Redesigning a minibinder against Vibrio serine O-acetyltransferase

Our starting design was an 87-residue minibinder that laid its second and third helices across a largely hydrophobic, helical patch of serine O-acetyltransferase from Vibrio.

Here is the binder: MSKKKKDDDDEDEEEQKEVIKKLEKNPELKEVLKEVKKLLKKKMKGFNDEGKRQIRKNAFFILRIALKILKKFEKGDDDDDDDDDDD

And here is the target: MKSILQIIRLSLSMLFTGDPSKLLEKRIILMRLYRSINLDWFARKVQRQIYRKHHCDISRKAQIGHGFSVGHAVSIVIGGEAVIGDNVIIFQNVTLGGPHKDRTGMPTIGNNVIIYSGAVAVGDITIGDNVMIGANAVVTKDVPADTVVVGHNRFVQKSSMR

Computed backbone of the complex, before any changes:
């Protein structure tokens, strides 16, 4: 009953939510609420709405904590085995996924993490609390808590790429 | 002409009243519905008649889903999928 009341209140608030980022955040919460009361069909329908209306591919099976927020709600991918802690901020064009057919597992992300636009985190890795992941960073290894992951320029001559 | 449209609008209003009556049998839902009615009345003041009608339709679609969820919990049935994706 308590979760049904939350679903009603959230769904109705979405009727008057114009900001796309706020609307996506509410749809993610709604999707998780449906999952929490074992209503997978409804969660799947919300997942399709997220894809169609926000152009984001966010699995209903992903575990996402409280205080999740999105900057520029477009082109975000979150796989179904991803685990995301509390107070995480994700910007546009971020991928949290697993990507190899012959590998399983997706990132586990701690609390108070900021993931800037275009960053990619893949594989069975742990990203600690209070981490900042810089724009376009590619993260394929565990990240200790309280660190900053930066993207780096690397210049390669076209003649050496044979 | 527009005769069939008017008959459909009357049937929609009667269905909406029926859904509200069924939900109001639950005391916690009745209190939420009172707050919803206040919110809708306040927020719809700036909309034209078509906008108000669309908001009301969407709001009652949400309430029909809530009633469907309550019915599933009372029976304990698994969800039978139906690929009807109209919003």
């Amino acid at each position: 009953m308590k979760s049904i009341l939350q679903i009603i209140r959230l769904s109705l608030s979405m009727l008057f939510t114009g900001d796309p980022s706020k609307l996506l955040e509410k749809r993610i919460i709604l999707m998780r609420l449906y999952r929490s009361i074992n209503l997978d069909w409804f969660a799947r329908k919300v997942q399709r709405q997220i894809y169609r209306k926000h152009h984001c591919d966010i699995s209903r099976k992903a575990q996402i904590g409280h205080g999740f927020s999105v900057g520029h709600a477009v082109s975000i991918v979150i796989g179904g085995e991803a685990v995301i802690g509390d107070n995480v901020i994700i910007f546009q064009n971020v991928t949290l996924g697993g990507p190899h057919k012959d590998r399983t597992g997706m990132p586990t992300i701690g609390n108070n993490v900021i993931i800037y636009s275009g960053a990619v985190a893949v594989g069975d890795i742990t990203i600690g609390d209070n981490v900042m992941i810089g724009a376009n960073a590619v993260v394929t290894k565990d990240v200790p808590a309280d660190t900053v992951v930066v993207g780096h320029n690397r210049f390669v001559q076209k003649s050496s790429m044979r | 002409m527009s005769k069939k449209k008017k008959d459909d609008d009357d049937e929609d209003e009667e269905e909406q009243k029926e859904v509200i009556k069924k939900l109001e049998k639950n005391p916690e839902l009745k209190e939420v519905l009172k707050e919803v009615k206040k919110l809708l009345k306040k927020k719809m003041k700036g909309f034209n008649d078509e906008g108000k009608r669309q908001i009301r339709k969407n709001a009652f679609f949400i309430l029909r889903i809530a009633l469907k969820i309550l019915k599933k919990f009372e029976k304990g049935d698994d969800d039978d999928d139906d690929d009807d994706d109209d919003d």

The binder's second helix ran along target M1, L5, R9, L12 and F16, while its third reached from target F16 and L15 to I4, I37, L39 and F42. All the structures and outcomes I describe were computed, and real binding may differ.

We began with L39→W in the binder's second helix, where the leucine had no steady target contact. All told, this variant was predicted to bind more strongly, and it was kept. The tryptophan lay against target L12, S13 and F16, so its broad ring probably bridged a gap that leucine could not.

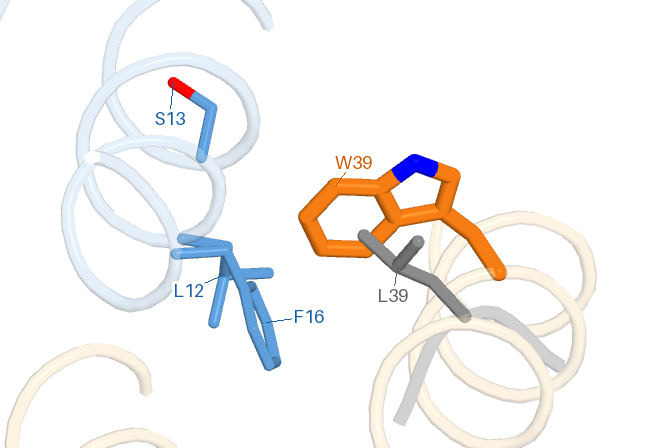
Binder L39→W, with the old side chain gray, the new one orange, and target L12, S13 and F16 blue. The close-ups each come from a single predicted structure, whose polar contacts are dashed; the text goes by what most predictions agree on, which may be fewer bonds.

Next we looked at D80→E, at a binder loop position with no lasting hold on the target. The predicted call was no effect on binding, so D80 stayed. Glutamate offered the same charge with longer reach, yet found no partner either.

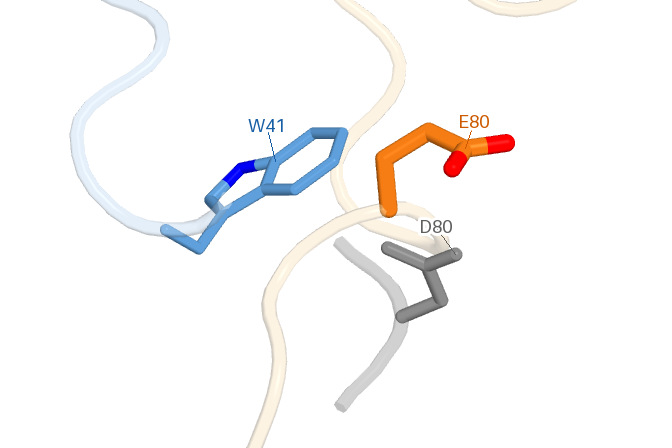
Binder D80→E, shown with target W41.

Then came E35→Y/I69→F/D82→N. Binder E35 had formed a salt bridge with target R9, I69 had nestled among target I4, L39 and F42, and D82 had grazed target W41. The modelled outcome for binding was a steep decline, and the set was dropped. No reliable pose emerged. Losing the salt bridge or crowding position 69 might have been responsible.

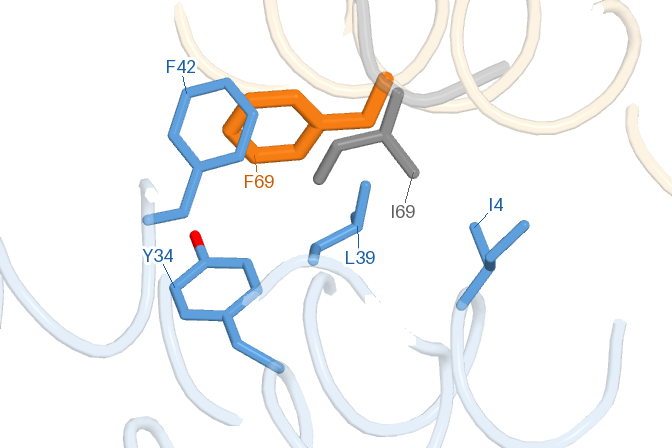
Binder I69→F amid target I4, Y34, L39 and F42.

D85→S replaced an aspartate in the binder's fourth helix that brushed target K45. It was predicted to be a wash and was left behind. Serine made no steady contact, suggesting that the faint encounter with lysine had mattered little.

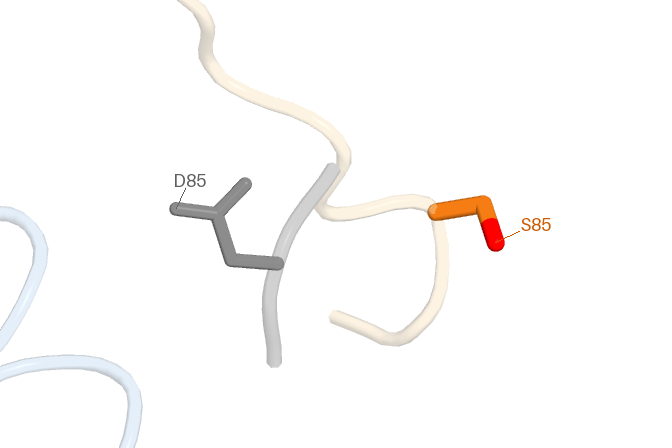
Binder D85→S, with the old binder overlaid on the new pose.

L63→K/D85→V changed that same aspartate along with a third-helix leucine that had no regular target partner. For this pair, predicted binding was far lower, and neither was kept. The binder could not be placed with confidence. Lysine may have disturbed the binder's own hydrophobic packing, but the contacts did not settle the cause.

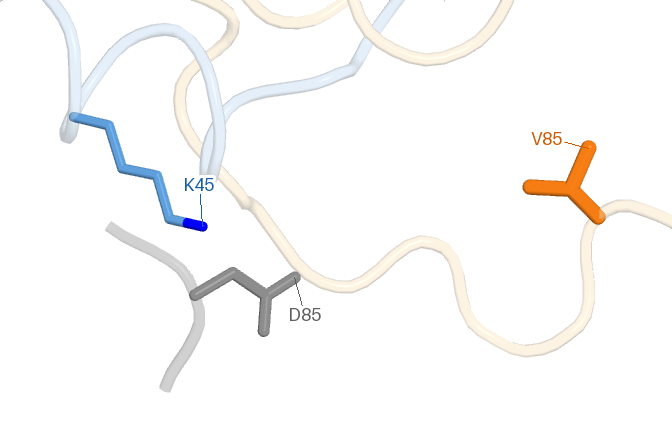
Binder D85→V near target K45, with the variant overlaid on the earlier pose.

I69→L altered only the binder residue lodged among target I4, L39 and F42. Against the best design so far, its modelled binding was judged far worse, so isoleucine stayed. Leucine kept target L39 and F42 but traded I4 for Y34, and binder I65 lost target F42. Merely moving a side-chain branch did this, which suggested a tight, shape-sensitive site.

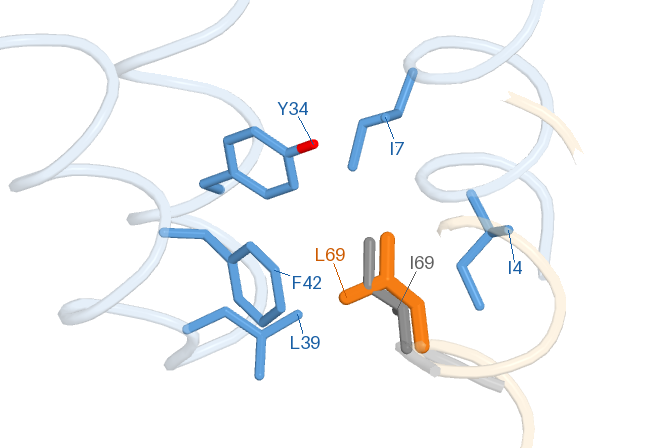
Binder I69→L among target I4, I7, Y34, L39 and F42.

W39→S removed the binder ring that covered target L12, S13 and F16. Overall, this variant was expected to bind more weakly, and tryptophan was retained. Serine held none of those contacts, although binder V32 picked up target R9. That supported the idea that position 39 needed bulk to reach the target.

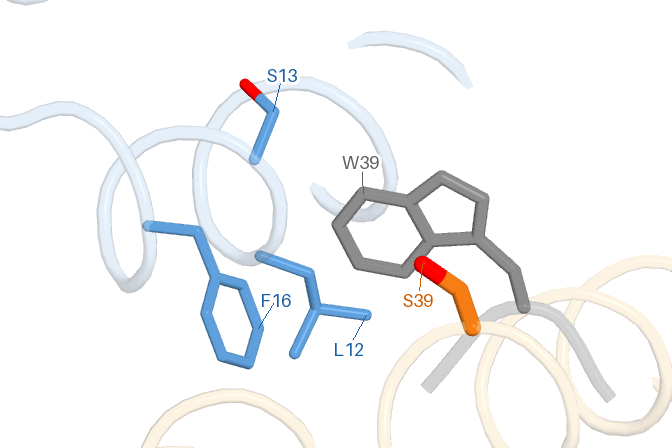
Binder W39→S opposite target L12, S13 and F16.

We then looked at I69→A/D84→F. Binder I69 had touched target I4, L39 and F42, while D84, in the fourth helix, had no steady partner. The prediction was enhanced binding, and both were carried forward. Alanine kept only target F42 and the phenylalanine found no lasting contact, but binder L70 gained target M1 and binder K72 gained target F42. A smaller residue may have let the helix settle closer, though neither replacement was tested alone.

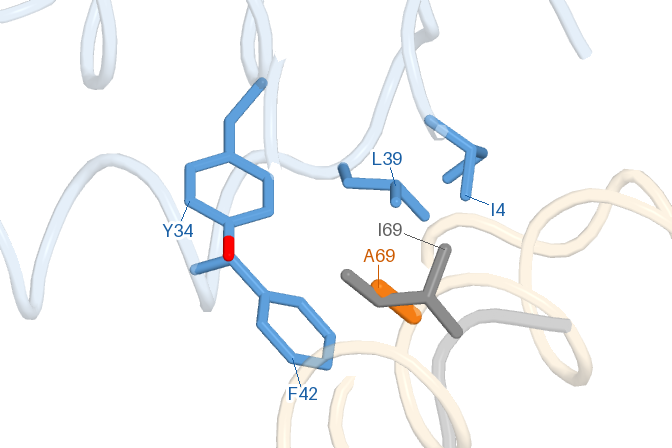
Binder I69→A with target I4, Y34, L39 and F42.

The next change, I62→A/K68→F/K72→I, fell within the binder's third helix. I62 had rested on target S11, L12 and L15, and both lysines on target F42. The computed result was a large decline in binding, and the variant was discarded. It gave no trustworthy pose. Stripping away the central isoleucine's packing was a plausible cause, but the lysine replacements could have contributed.

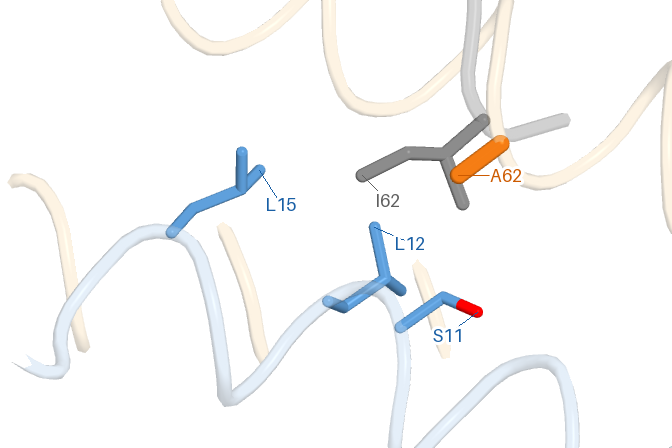
Binder I62→A facing target S11, L12 and L15.

L40→Y replaced a leucine in the binder's second helix that leaned on target F16. By prediction it was a major setback, so L40 remained. The binder's placement became uncertain. Perhaps the larger ring and its polar hydroxyl could not fit where leucine had.

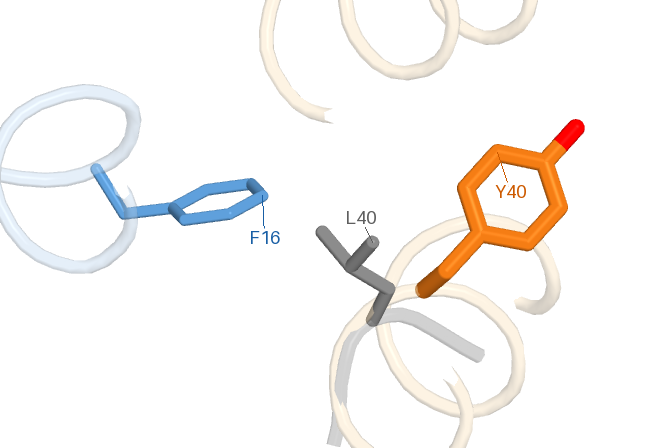
Binder L40→Y beside target F16, with the variant overlaid on the earlier pose.

E28→I/L29→I lay earlier in that helix, where binder E28 skimmed target M1 and L5, and L29 pressed on L5. Here, expected binding was much lower, and the pair was rejected. The pose shifted: binder I28 met target M1, I29 had no steady contact, and L63 met target I8. Isoleucine branches close to the backbone, and two side by side may have fitted this helix poorly.

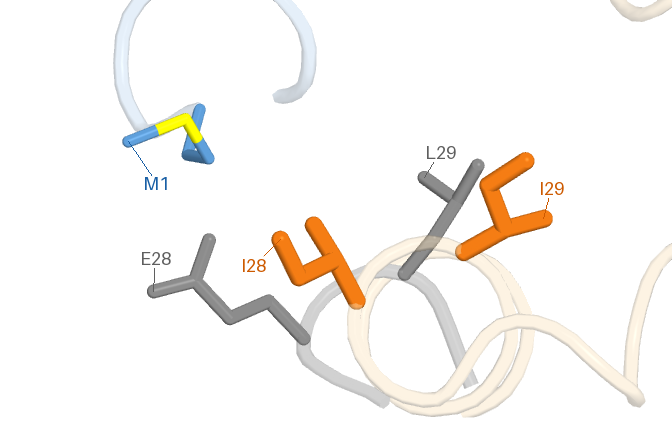
Binder E28→I/L29→I near target M1, with the old binder overlaid on the new pose.

N58→K changed a third-helix binder residue lying against target L15. Compared with the best design so far, its predicted binding was equivalent, and N58 stayed. Lysine touched the same leucine, presumably using the hydrocarbon part of its side chain.

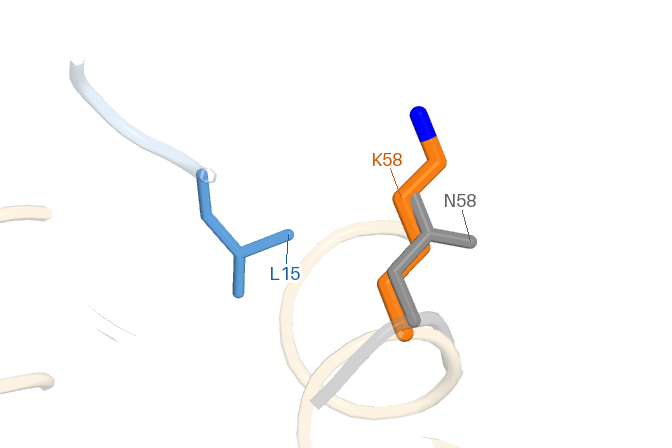
Binder N58→K next to target L15.

F47→Y/A66→G/F73→L involved a binder loop residue, F47, with no steady contact, and two third-helix residues, A66 on target I8 and F73 on target I37. Taken together, they were predicted to strengthen binding, and all three were kept. Tyrosine reached target F16, glycine only grazed target I4 and I8, and leucine engaged target I4, I37 and L39, while binder L29 lost target L5. New packing at both ends of the patch may have outweighed the losses, but I cannot credit any one replacement.

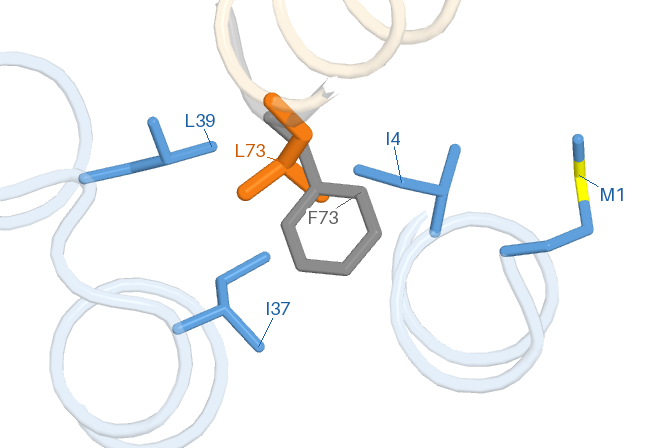
Binder F73→L among target M1, I4, I37 and L39.

We turned to L63→A/A69→R, where binder L63 lightly touched target I8 and A69 sat against target F42. The predicted call was sharply reduced binding, so neither went forward. There was no dependable pose to inspect. A long, charged arginine would probably suit that cramped hydrophobic site badly, although shortening L63 might also have hurt.

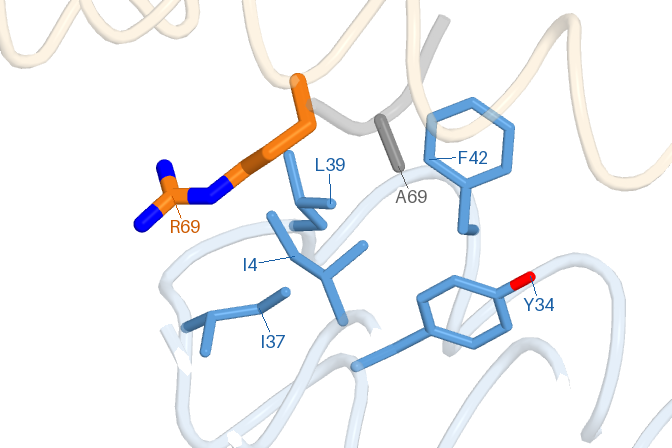
Binder A69→R with target I4, Y34, I37, L39 and F42.

Back in the binder's second helix, V32→F replaced a valine resting on target L5. The modelled outcome was an improvement in binding, and it was adopted. Phenylalanine kept target L5 and added I8 and R9, probably because its ring covered more of the target helix.

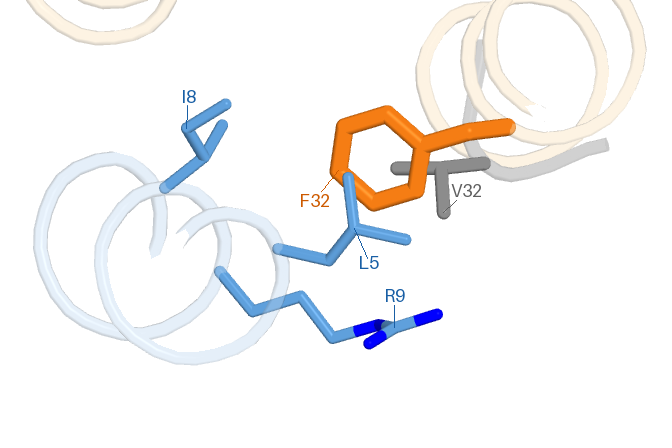
Binder V32→F against target L5, I8 and R9.

In N58→K/K68→D/D79→P, binder N58 had contacted target L15, while K68 and the loop residue D79 had just brushed target F42 and W41, respectively. The prediction made it a wash, and it was not kept. Positions 58 and 68 held their contacts, proline had no steady one, and binder D87 gained a salt bridge with target R52. Such a peripheral charge pair may be worth little in water.

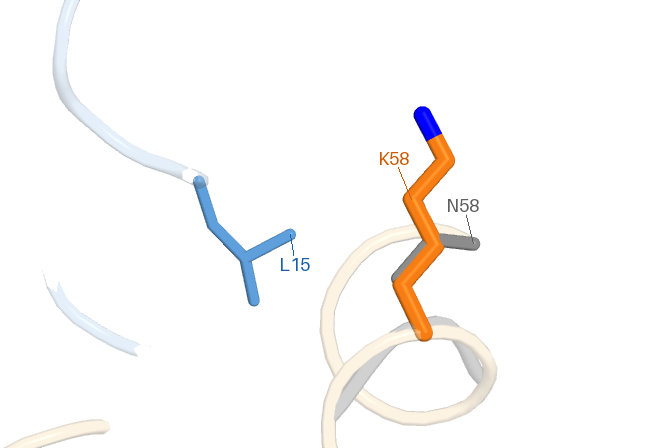
Binder N58→K alongside target L15.

D77→M/D79→P changed two binder loop aspartates that skimmed target N38 and W41, respectively. For this variant, computed binding held steady, and the aspartates stayed. Methionine found no stable partner and proline only brushed target N38, consistent with a loop that contributed little.

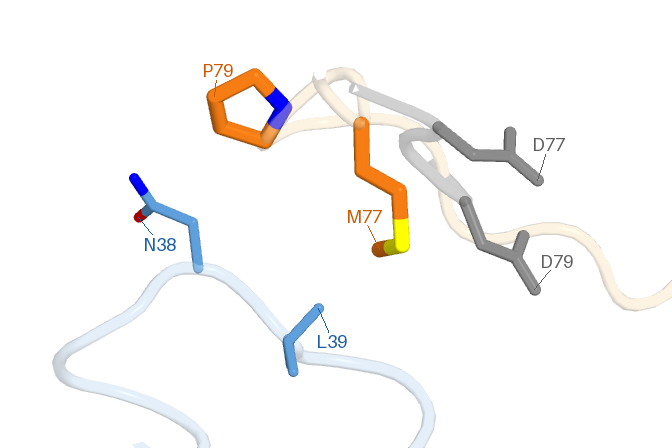
Binder D77→M/D79→P near target N38 and L39, with the old binder overlaid on the new pose.

D80→E came up again, with binder D80 still lacking a steady contact. Set against the best design so far, its modelled binding was judged equivalent, so it was passed over. Glutamate again found no partner, and a new hydrogen bond from binder D79 to the backbone of target W41 apparently added little.

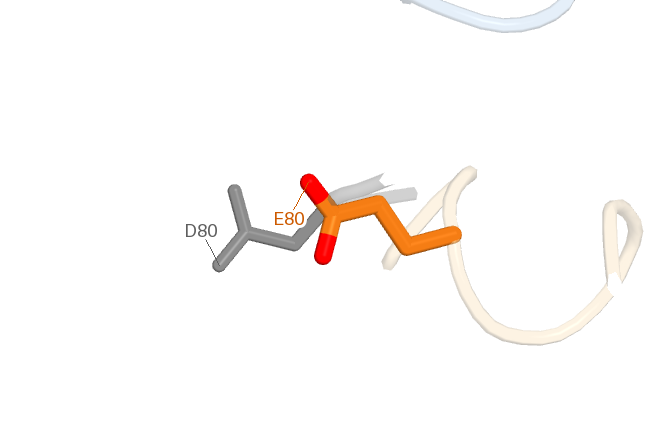
A close view of binder D80→E.

The best design overall therefore carried V32→F/L39→W/F47→Y/A66→G/I69→A/F73→L/D84→F. It was predicted to bind far better than the starting design, with a confidently modelled interface.

Here is its sequence: MSKKKKDDDDEDEEEQKEVIKKLEKNPELKEFLKEVKKWLKKKMKGYNDEGKRQIRKNAFFILRIGLKALKKLEKGDDDDDDDFDDD

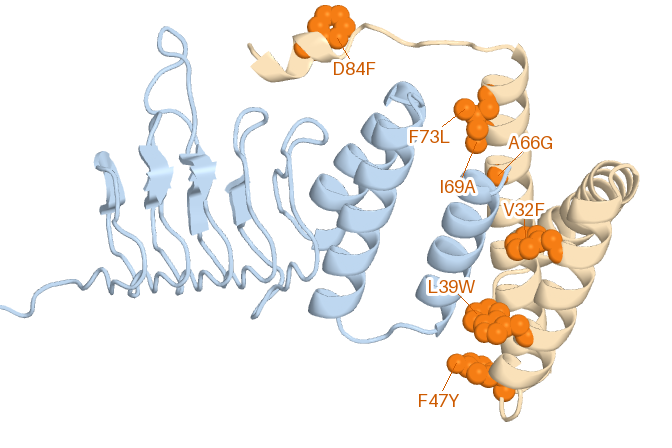
The whole final complex, with the target pale blue, the binder pale orange, and side chains that differ from the start as orange spheres.

So what does this target want? The predictions favored broad hydrophobic coverage of its helix from I4 to F16. On the binder, that meant large aromatics at 32 and 39, alongside aliphatic V36, L40 and I62, with E35 paired to target R9. Toward target I4, I37, L39 and F42, they favored designs with a small alanine at binder position 69 and leucines at 70 and 73, while binder Y47 helped surround target F16. The evidence for A69, L73 and Y47, as for E35 and I62, came from combined replacements.

The predictions argued against serine at binder position 39, tyrosine at 40 and leucine at 69, and, less certainly, against bulky or charged residues at 69, replacing L63, or paired isoleucines at 28 and 29. Replacements confined to the binder's acidic tail made no clear difference. Added bulk seemed to pay where there was a gap to fill, and to cost where the fit was already snug.